Design review: a nanobody against the leucine-rich face of a cupin domain

The target is a cupin domain-containing protein from Chloroflexota, and the binder is a nanobody. The site poses a mixed chemical problem. Its centre is greasy, built from leucines, alanine and prolines, which reward close-fitting nonpolar side chains. Around that centre lie lysines, acidic residues and exposed backbone, which reward well-placed polar groups. A good binder has to cover the first without burying charge, and reach the second without losing its fit.

No binding was measured here: the structures and the outcomes alike are computed predictions.

Target sequence: MPEPNEIRATKEEMKRVKRCWALPSIQLGPGAVAHLFAAKNMTVSFISQEPHCSFRVHSHEPEEIVIVLEGERDEIVDGKLYRITSGDIMTVPSGAAHGSYTHESGCKVIEVFSPPRLDLLARLQPSEGK

Starting nanobody sequence: QVQLQESGGGLVQAGGSLRVSCAASGRSVSKYLMAWFRQAPGKEREFLAAMIARVYTMYGDSVRGRFTISRDYAKNSVDLQLDGLRPEDTAVYYCAAFKLPKYPLNPRNADYWGQGTQVTVSS

The predicted pose of the binder on its target:
Amino acid sequence: MPEPNEIRATKEEMKRVKRCWALPSIQLGPGAVAHLFAAKNMTVSFISQEPHCSFRVHSHEPEEIVIVLEGERDEIVDGKLYRITSGDIMTVPSGAAHGSYTHESGCKVIEVFSPPRLDLLARLQPSEGK
Amino acid sequence: QVQLQESGGGLVQAGGSLRVSCAASGRSVSKYLMAWFRQAPGKEREFLAAMIARVYTMYGDSVRGRFTISRDYAKNSVDLQLDGLRPEDTAVYYCAAFKLPKYPLNPRNADYWGQGTQVTVSS
């Protein structure tokens, strides 16, 4: 039971609670969509990957944590393949070269970055051209 | 090439409010991370707020809860509502645009600046 001084958030205060798959999204590449959440000191990405989806090896300064919600993927970190499946968590160190593959099944994963990935969030802007 | 022009500064009593506006010409503000900074005499430029894409905002610690950044698509502008103003908020308020933003937002890495608008808060 709640403590006597704990009160329920109002309907307005509940607006801080978000539905992750309804957050603003970007197309990461063919077969992959990321829903992005910006916090003060971190960025969270909720990713849905179709089967047979791959991301080229890349790197970024923020440290990354990958948490697998559903399905599985191979994570490439510094040239090594790590099979991760639902319930697994792993880290990608700051600056490490990494990418991923999905196979017969897709996956849903959470990627958490700290400090924030402003470069990633900036992709929520309208398309290039001007 | 985007040109930024701030407006809306002025003299206001402590506790009052002002709205400063950053109008962009040449390109849509949606092409950049748009941010507000301020500079008091003899001090470094201080980050106040940023509009990240169309949906996220970020605020400096000193102004949290008092200032609100917003976007006006029709005017191609990014506005900063200044509430609960104090004498220490007296400064020139600057608008900046970042093409390739990285954390933290360093004034030295801004690609474009406006000329600034003076905000003076009397006690």

Residues are numbered sequentially along each chain, and every mutation is in the binder. In the starting model, CDR2 did much of the work. I52 packed on target L121, A53 on L124 and Q125, R54 on P126, and V55 on P24. The Y56 side chain hydrogen-bonded to the backbone of L36 and packed on L36, F37, A38, L121 and L124. In CDR3, P101 packed on L118 and A122, Y103 on P115, P116 and L118, and L105 on L118. The backbone of Y32 in CDR1 hydrogen-bonded to Q125, and framework D61 formed a salt bridge with K40.

1. The first design combined K31D in CDR1 with A53G in CDR2. K31 had only brushed against target Q125, S127 and E128, while A53 packed on L124 and Q125. With K31D + A53G introduced, the predicted affinity of the binder for the target held steady, and the starting design remained the working design. D31 made no lasting contact and G53 only grazed L121 and A122. R54 gained a hydrogen bond to Q125 and V55 packed on L124, but the Y32 backbone bond to Q125 was lost. These gains and losses may have roughly cancelled.

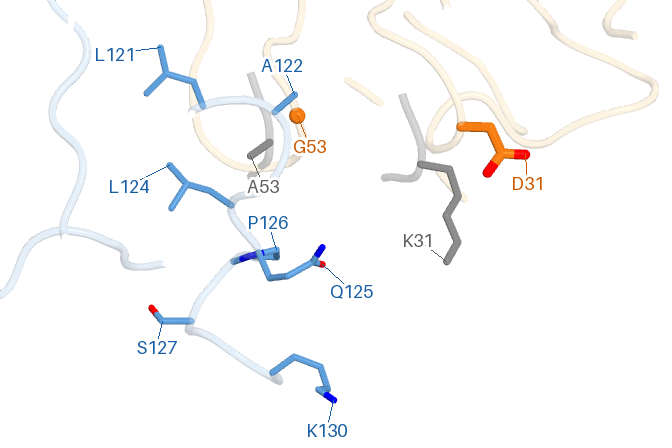
K31D and A53G near target residues L121, A122, L124, Q125 and S127, with the old side chains in gray, the new ones in orange and the target in blue. Dashes in these pictures mark polar contacts in a single prediction; the text goes by what most predictions agree on, which may be fewer bonds.

2. The second design carried Y103P + L105E, both in CDR3. Y103 packed on target P115, P116 and L118, and L105 also packed on L118. What this variant did to predicted binding, relative to the working design, was reduce it severely, so it was set aside. The model could no longer place the binder with confidence, leaving no new contacts to read. A likely reason is that the pair gave up an aromatic ring and put a negative charge where a nonpolar side chain had met a leucine. The two effects cannot be separated.

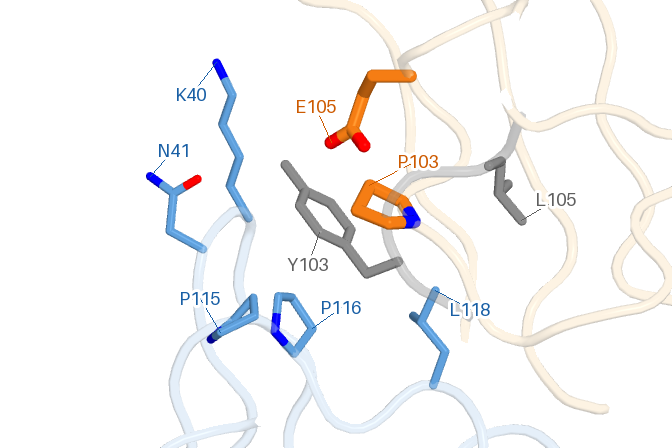
Y103P and L105E near target residues P115, P116 and L118.

3. Next came K31R + Y103F. K31 still made only slight contact with Q125, S127 and E128 of the target, and Y103 still packed on P115, P116 and L118. The pair was predicted to render the binder far less potent than the working design, which stayed unchanged. No reliable placement emerged. Phenylalanine keeps the ring and loses only the hydroxyl, while arginine keeps the positive charge, so the size of the drop is hard to explain from the contacts, and neither mutation can be singled out.

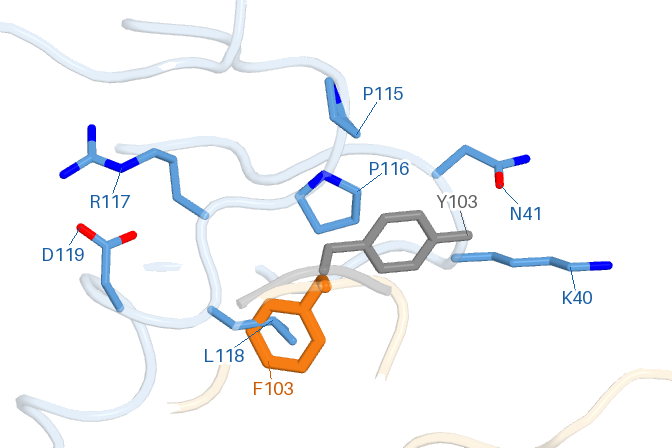
Y103F laid onto the earlier design's pose, near target residues P115, P116 and L118.

4. K31Y stood alone in this design, replacing the lysine that had merely skimmed Q125, S127 and E128. Relative to the working design, K31Y made the predicted interaction with the target stronger, and it was carried forward. Y31 packed on target P126 and S127, and its backbone hydrogen-bonded to Q125. The backbone of L33 also bonded to Q125 and M58 packed on L118, while the Y32 backbone bond was lost. The larger aromatic side chain probably offered more surface to the loop than lysine had.

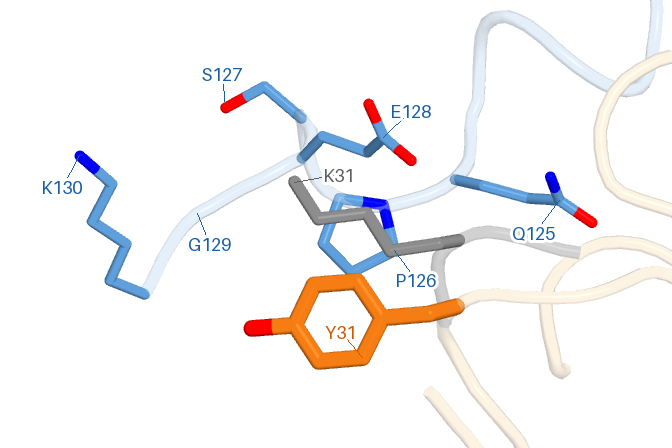
K31Y near target residues Q125, P126, S127 and E128.

5. A53L + Y103G followed. In the working design, A53 packed on target L124 and Y103 on P115, P116 and L118. With both mutations introduced, the predicted affinity fell sharply, and the working design was kept. The modelled complex lost its definition, so no replacement contacts can be described. Glycine has no side chain to cover the two prolines and the leucine, which may account for much of the loss. Whether the bulkier leucine at 53 also did harm is left open.

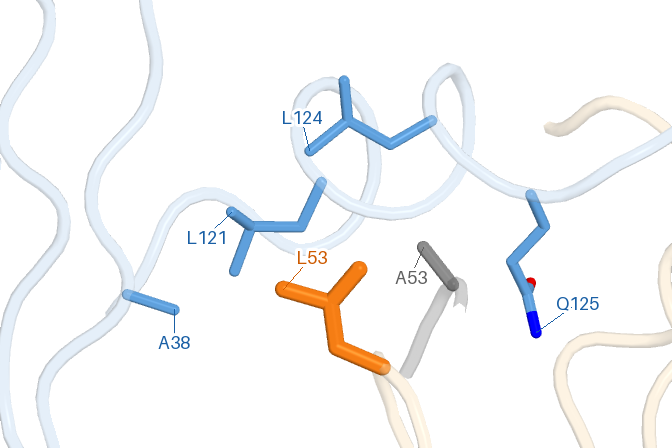
A53L near target residues A38, L121, L124 and Q125.

6. This design joined S30Q in CDR1 to P101R in CDR3. S30 lightly touched target Q125 and P126. P101 packed on L118 and A122, and its backbone hydrogen-bonded with the backbone of D119. What the S30Q + P101R variant did to predicted binding was reduce it by a large margin, and it was not carried forward. The binder could not be positioned reliably. A long, charged arginine is a poor match for the nonpolar surface that proline had covered, which makes P101R a plausible culprit, though S30Q was never separated from it.

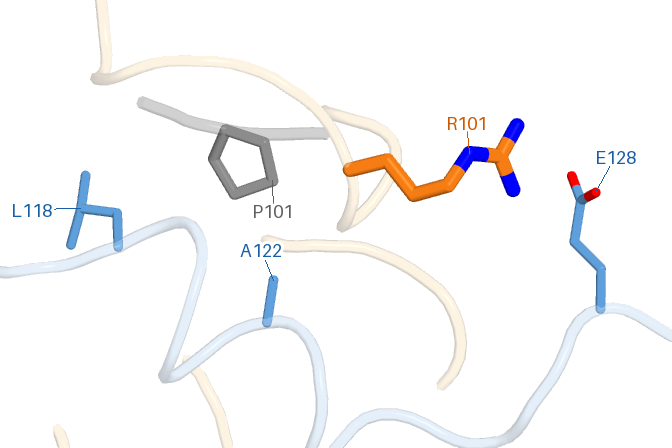
P101R laid onto the earlier design's pose, near target residues L118, A122 and E128.

7. Y31K + A53N came next, the first of these returning position 31 to its original lysine. Y31 had packed on target P126 and S127 with a backbone hydrogen bond to Q125, and A53 had packed on L124. The pair was predicted to make the binder much less potent than the working design, which was retained. No dependable interface remained in the model. Lysine at 31 had supported a well-defined complex in the starting design, so the polar asparagine facing L124 may have contributed, but the pairing prevents a firm assignment.

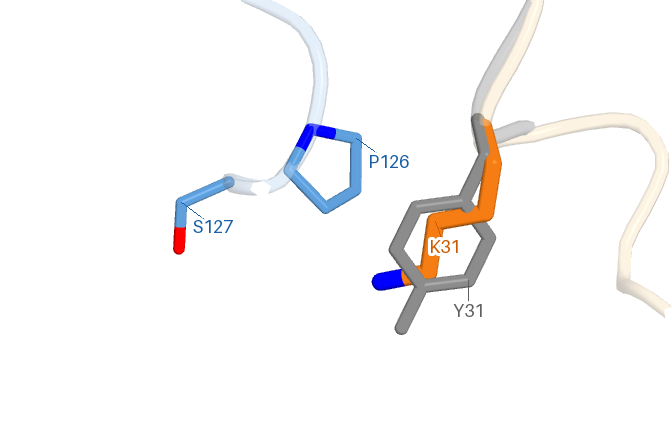
Y31K laid onto the earlier design's pose, near target residues P126 and S127.

8. M58V was a single mutation in CDR2, where M58 packed on target L118. Relative to the working design, M58V made the predicted interaction far weaker, and the methionine stayed. The model gave no trustworthy position for V58. Both side chains are nonpolar, so polarity is not the issue. Valine is shorter, and may not have filled the space beside L118.

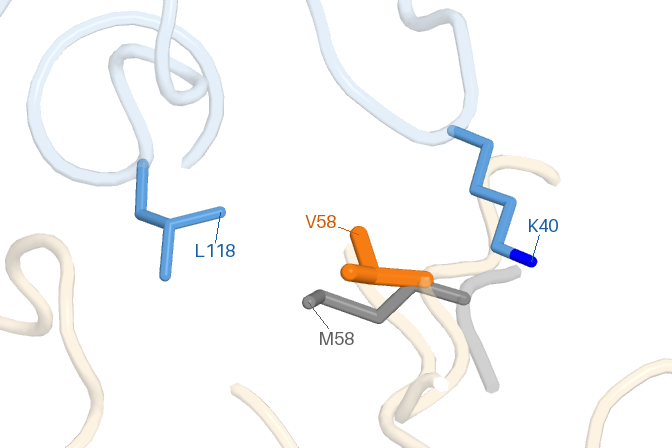
M58V near target residues K40 and L118.

9. I52R was also a single mutation in CDR2, at a residue that packed on target L121. With I52R introduced, the predicted affinity of the binder dropped heavily, and I52 was kept. The predicted binding arrangement became unreliable. The probable reason is charge: arginine would have to bury a positive group against a leucine, or else give up the contact.

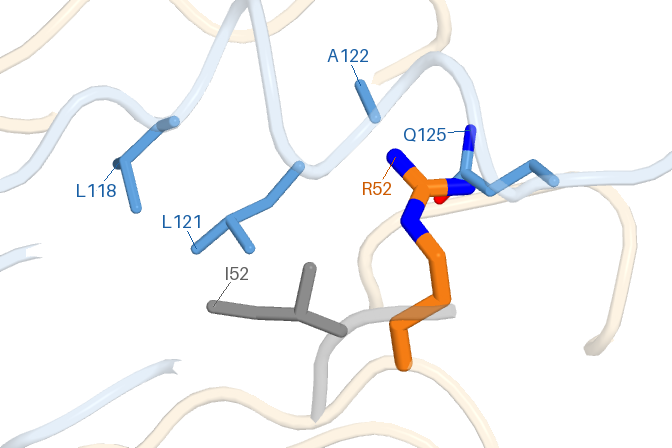
I52R laid onto the earlier design's pose, near target residues L118, L121, A122 and Q125.

10. R54G changed a CDR2 position that no longer held any lasting contact in the working design, although R54 had packed on target P126 in the starting one. What R54G did to predicted binding was improve it, and it became part of the working design. G54 made no lasting contact either, and no other contact changed notably. The contacts therefore do not explain the gain.

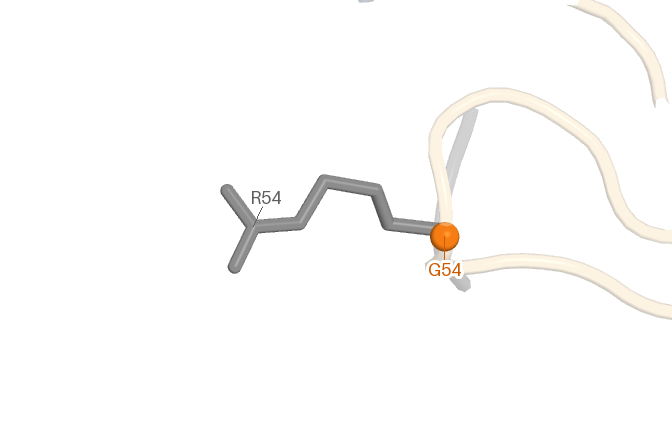
R54G, with no target residue close enough to be drawn.

11. Y103N replaced, on its own, the CDR3 tyrosine packed on target P115, P116 and L118. It was predicted to render the binder far less potent than the working design, and Y103 was retained. The model lost confidence in how the two proteins met. Asparagine is smaller and polar and has no ring, so it probably could not cover the two prolines and the leucine as tyrosine had.

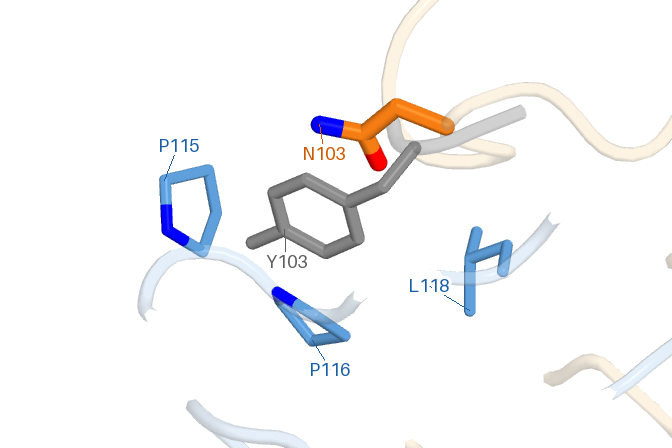
Y103N near target residues P115, P116 and L118.

12. Y31S + I52L altered CDR1 and CDR2 together. Y31 packed on target P126 and S127 with a backbone hydrogen bond to Q125, while I52 packed on L121. Relative to the working design, the pair made the predicted interaction weaker, though not drastically so, and it was not adopted. S31 kept the backbone bond but lost the packing. L52 packed on L121, A122 and Q125, yet A53 lost its packing on Q125 and Y56 lost its packing on F37. Serine is probably too small to replace the tyrosine's packing, but the share owed to each mutation is unknown.

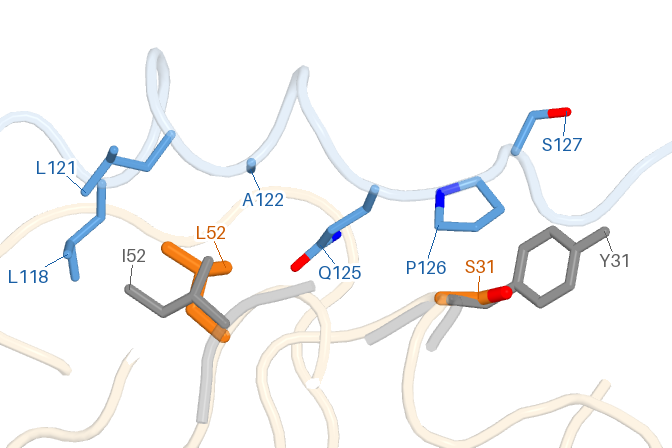
Y31S and I52L near target residues L121, A122, Q125, P126 and S127.

13. A53L + Y103N paired a larger CDR2 side chain with the asparagine seen two designs earlier. A53 packed on target L124 and Q125, and Y103 on P115, P116 and L118. With both introduced, the predicted affinity fell steeply, and the working design stood. Again the complex could not be modelled with confidence. Y103N alone had already given a loss of this order, so it may be sufficient explanation, and the result says little about A53L.

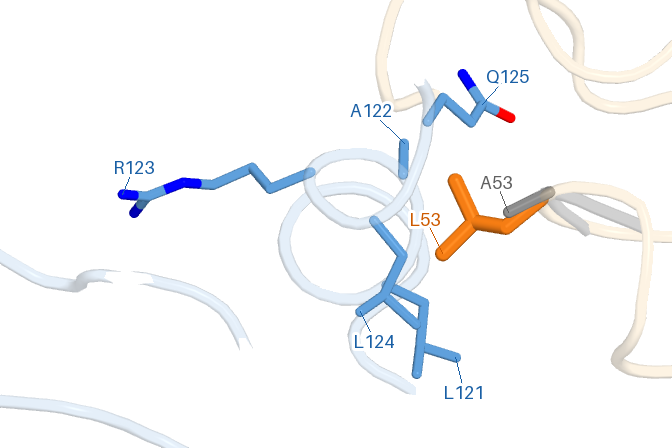
A53L laid onto the earlier design's pose, near target residues L121, A122, L124 and Q125.

14. S28T was a small change in CDR1, at a residue with no lasting contact with the target. What S28T did to predicted binding, relative to the working design, was essentially nothing, and S28 was kept. T28 made no lasting contact either. The two side chains are similar in size and polarity, which fits the flat result.

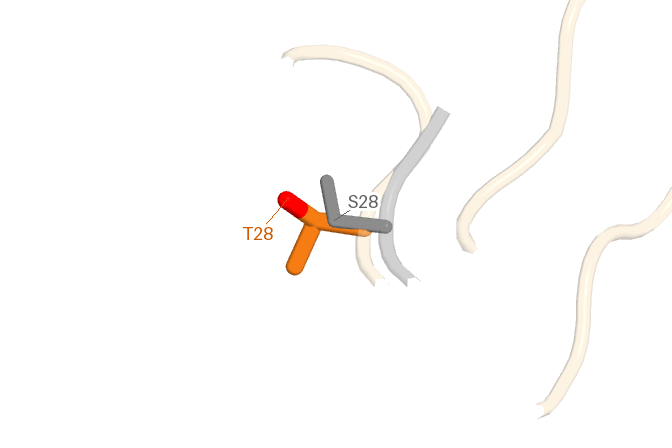
S28T, with no target residue close enough to be drawn.

15. Y32P + A53S brought together a CDR1 and a CDR2 mutation. Y32 had only slight contact with target Q125, and A53 packed on L124 and Q125. The pair was predicted to make the binder more potent than the working design, and both mutations were carried forward. P32 packed on A122. The S53 side chain hydrogen-bonded to the backbone of L121, A122 and L124 while still packing on L124, and V55 packed on P24 and L124. In exchange, R27 lost a salt bridge with E128, and Y31 lost both its backbone bond to Q125 and its packing on P126. Serine's small hydroxyl side chain plausibly supplied polar contacts that alanine could not, but the credit cannot be divided.

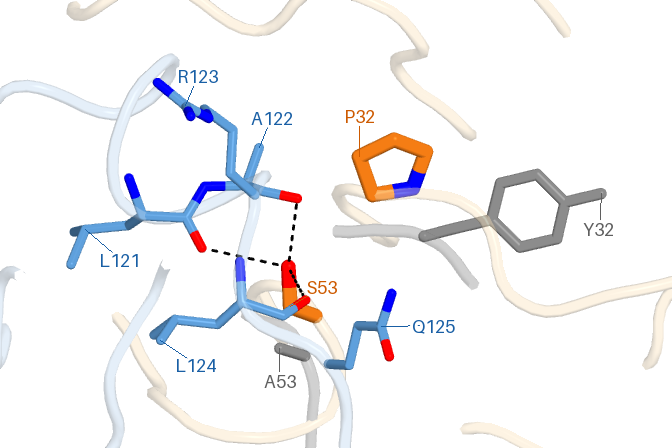
Y32P and A53S near target residues L121, A122, L124 and Q125.

16. Y56D + K102R affected CDR2 and CDR3. The Y56 side chain hydrogen-bonded to the backbone of target L36 and packed on L36, F37, A38, L121 and L124, while K102 barely reached L118. Relative to the working design, the pair made the predicted interaction far weaker, and it was rejected. No credible interface was recovered. Aspartate is small and charged, so it would be expected to give up the broad nonpolar contact made by tyrosine. That points towards Y56D, without proving it.

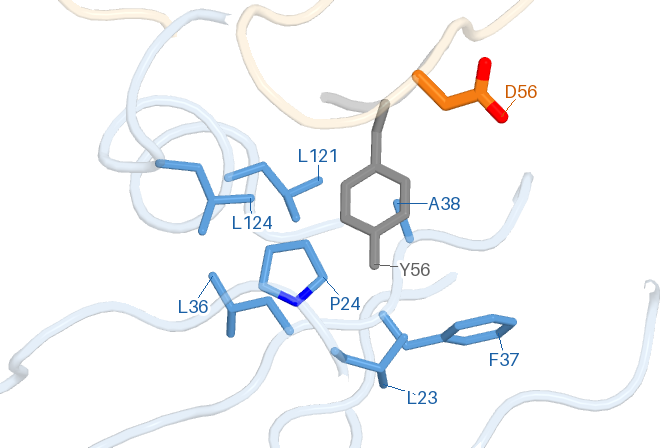
Y56D near target residues P24, L36, F37, A38, L121 and L124.

The best design overall was therefore the one carrying K31Y, Y32P, A53S and R54G, predicted to bind far better than the starting nanobody.

Final nanobody sequence: QVQLQESGGGLVQAGGSLRVSCAASGRSVSYPLMAWFRQAPGKEREFLAAMISGVYTMYGDSVRGRFTISRDYAKNSVDLQLDGLRPEDTAVYYCAAFKLPKYPLNPRNADYWGQGTQVTVSS

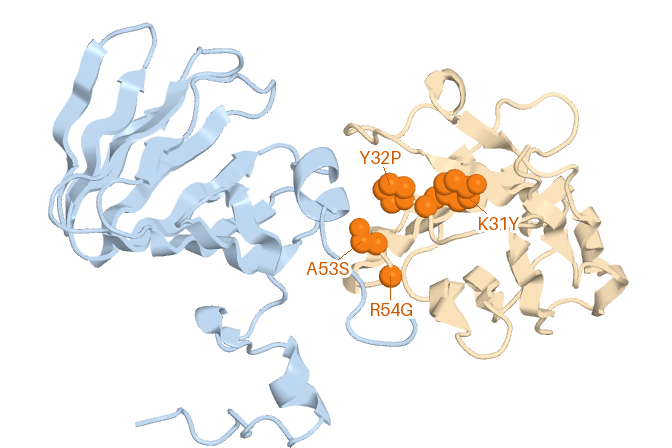
The whole final complex, with the target in pale blue, the binder in pale orange and the side chains that differ from the start as orange spheres.

For the next binder, the predictions favor a nonpolar core with a few exact polar contacts. I52 and M58 should stay nonpolar and well fitted: arginine at 52 and the shorter valine at 58 each failed badly alone, while leucine at 52 appeared only in a weaker pair. Y103 should remain tyrosine. Asparagine failed there by itself, and proline, phenylalanine and glycine all failed in company. P101 and L105 cover target L118 and seem poor places for charge, though the evidence comes from pairs.

Y56 joins broad packing to a hydrogen bond with the L36 backbone, and is best kept aromatic with its hydroxyl; the aspartate result agrees, with the same reservation. At 53, a small side chain that can hydrogen-bond looks best, since serine reached the backbone of L121, A122 and L124, although its gain came with P32. D61 pairs with target K40, and V55 packs on P24 and L124; neither was varied, so both are sensible to preserve.

At the edge, tyrosine at 31 improved on lysine, but its contacts with Q125 and P126 faded once P32 and S53 arrived, so its value in the final setting is less certain. Glycine at 54 was favored for reasons the contacts do not show. Above all, the predictions advise against placing charge over the target's leucines, or trimming the side chains that cover L118 and its neighbouring prolines.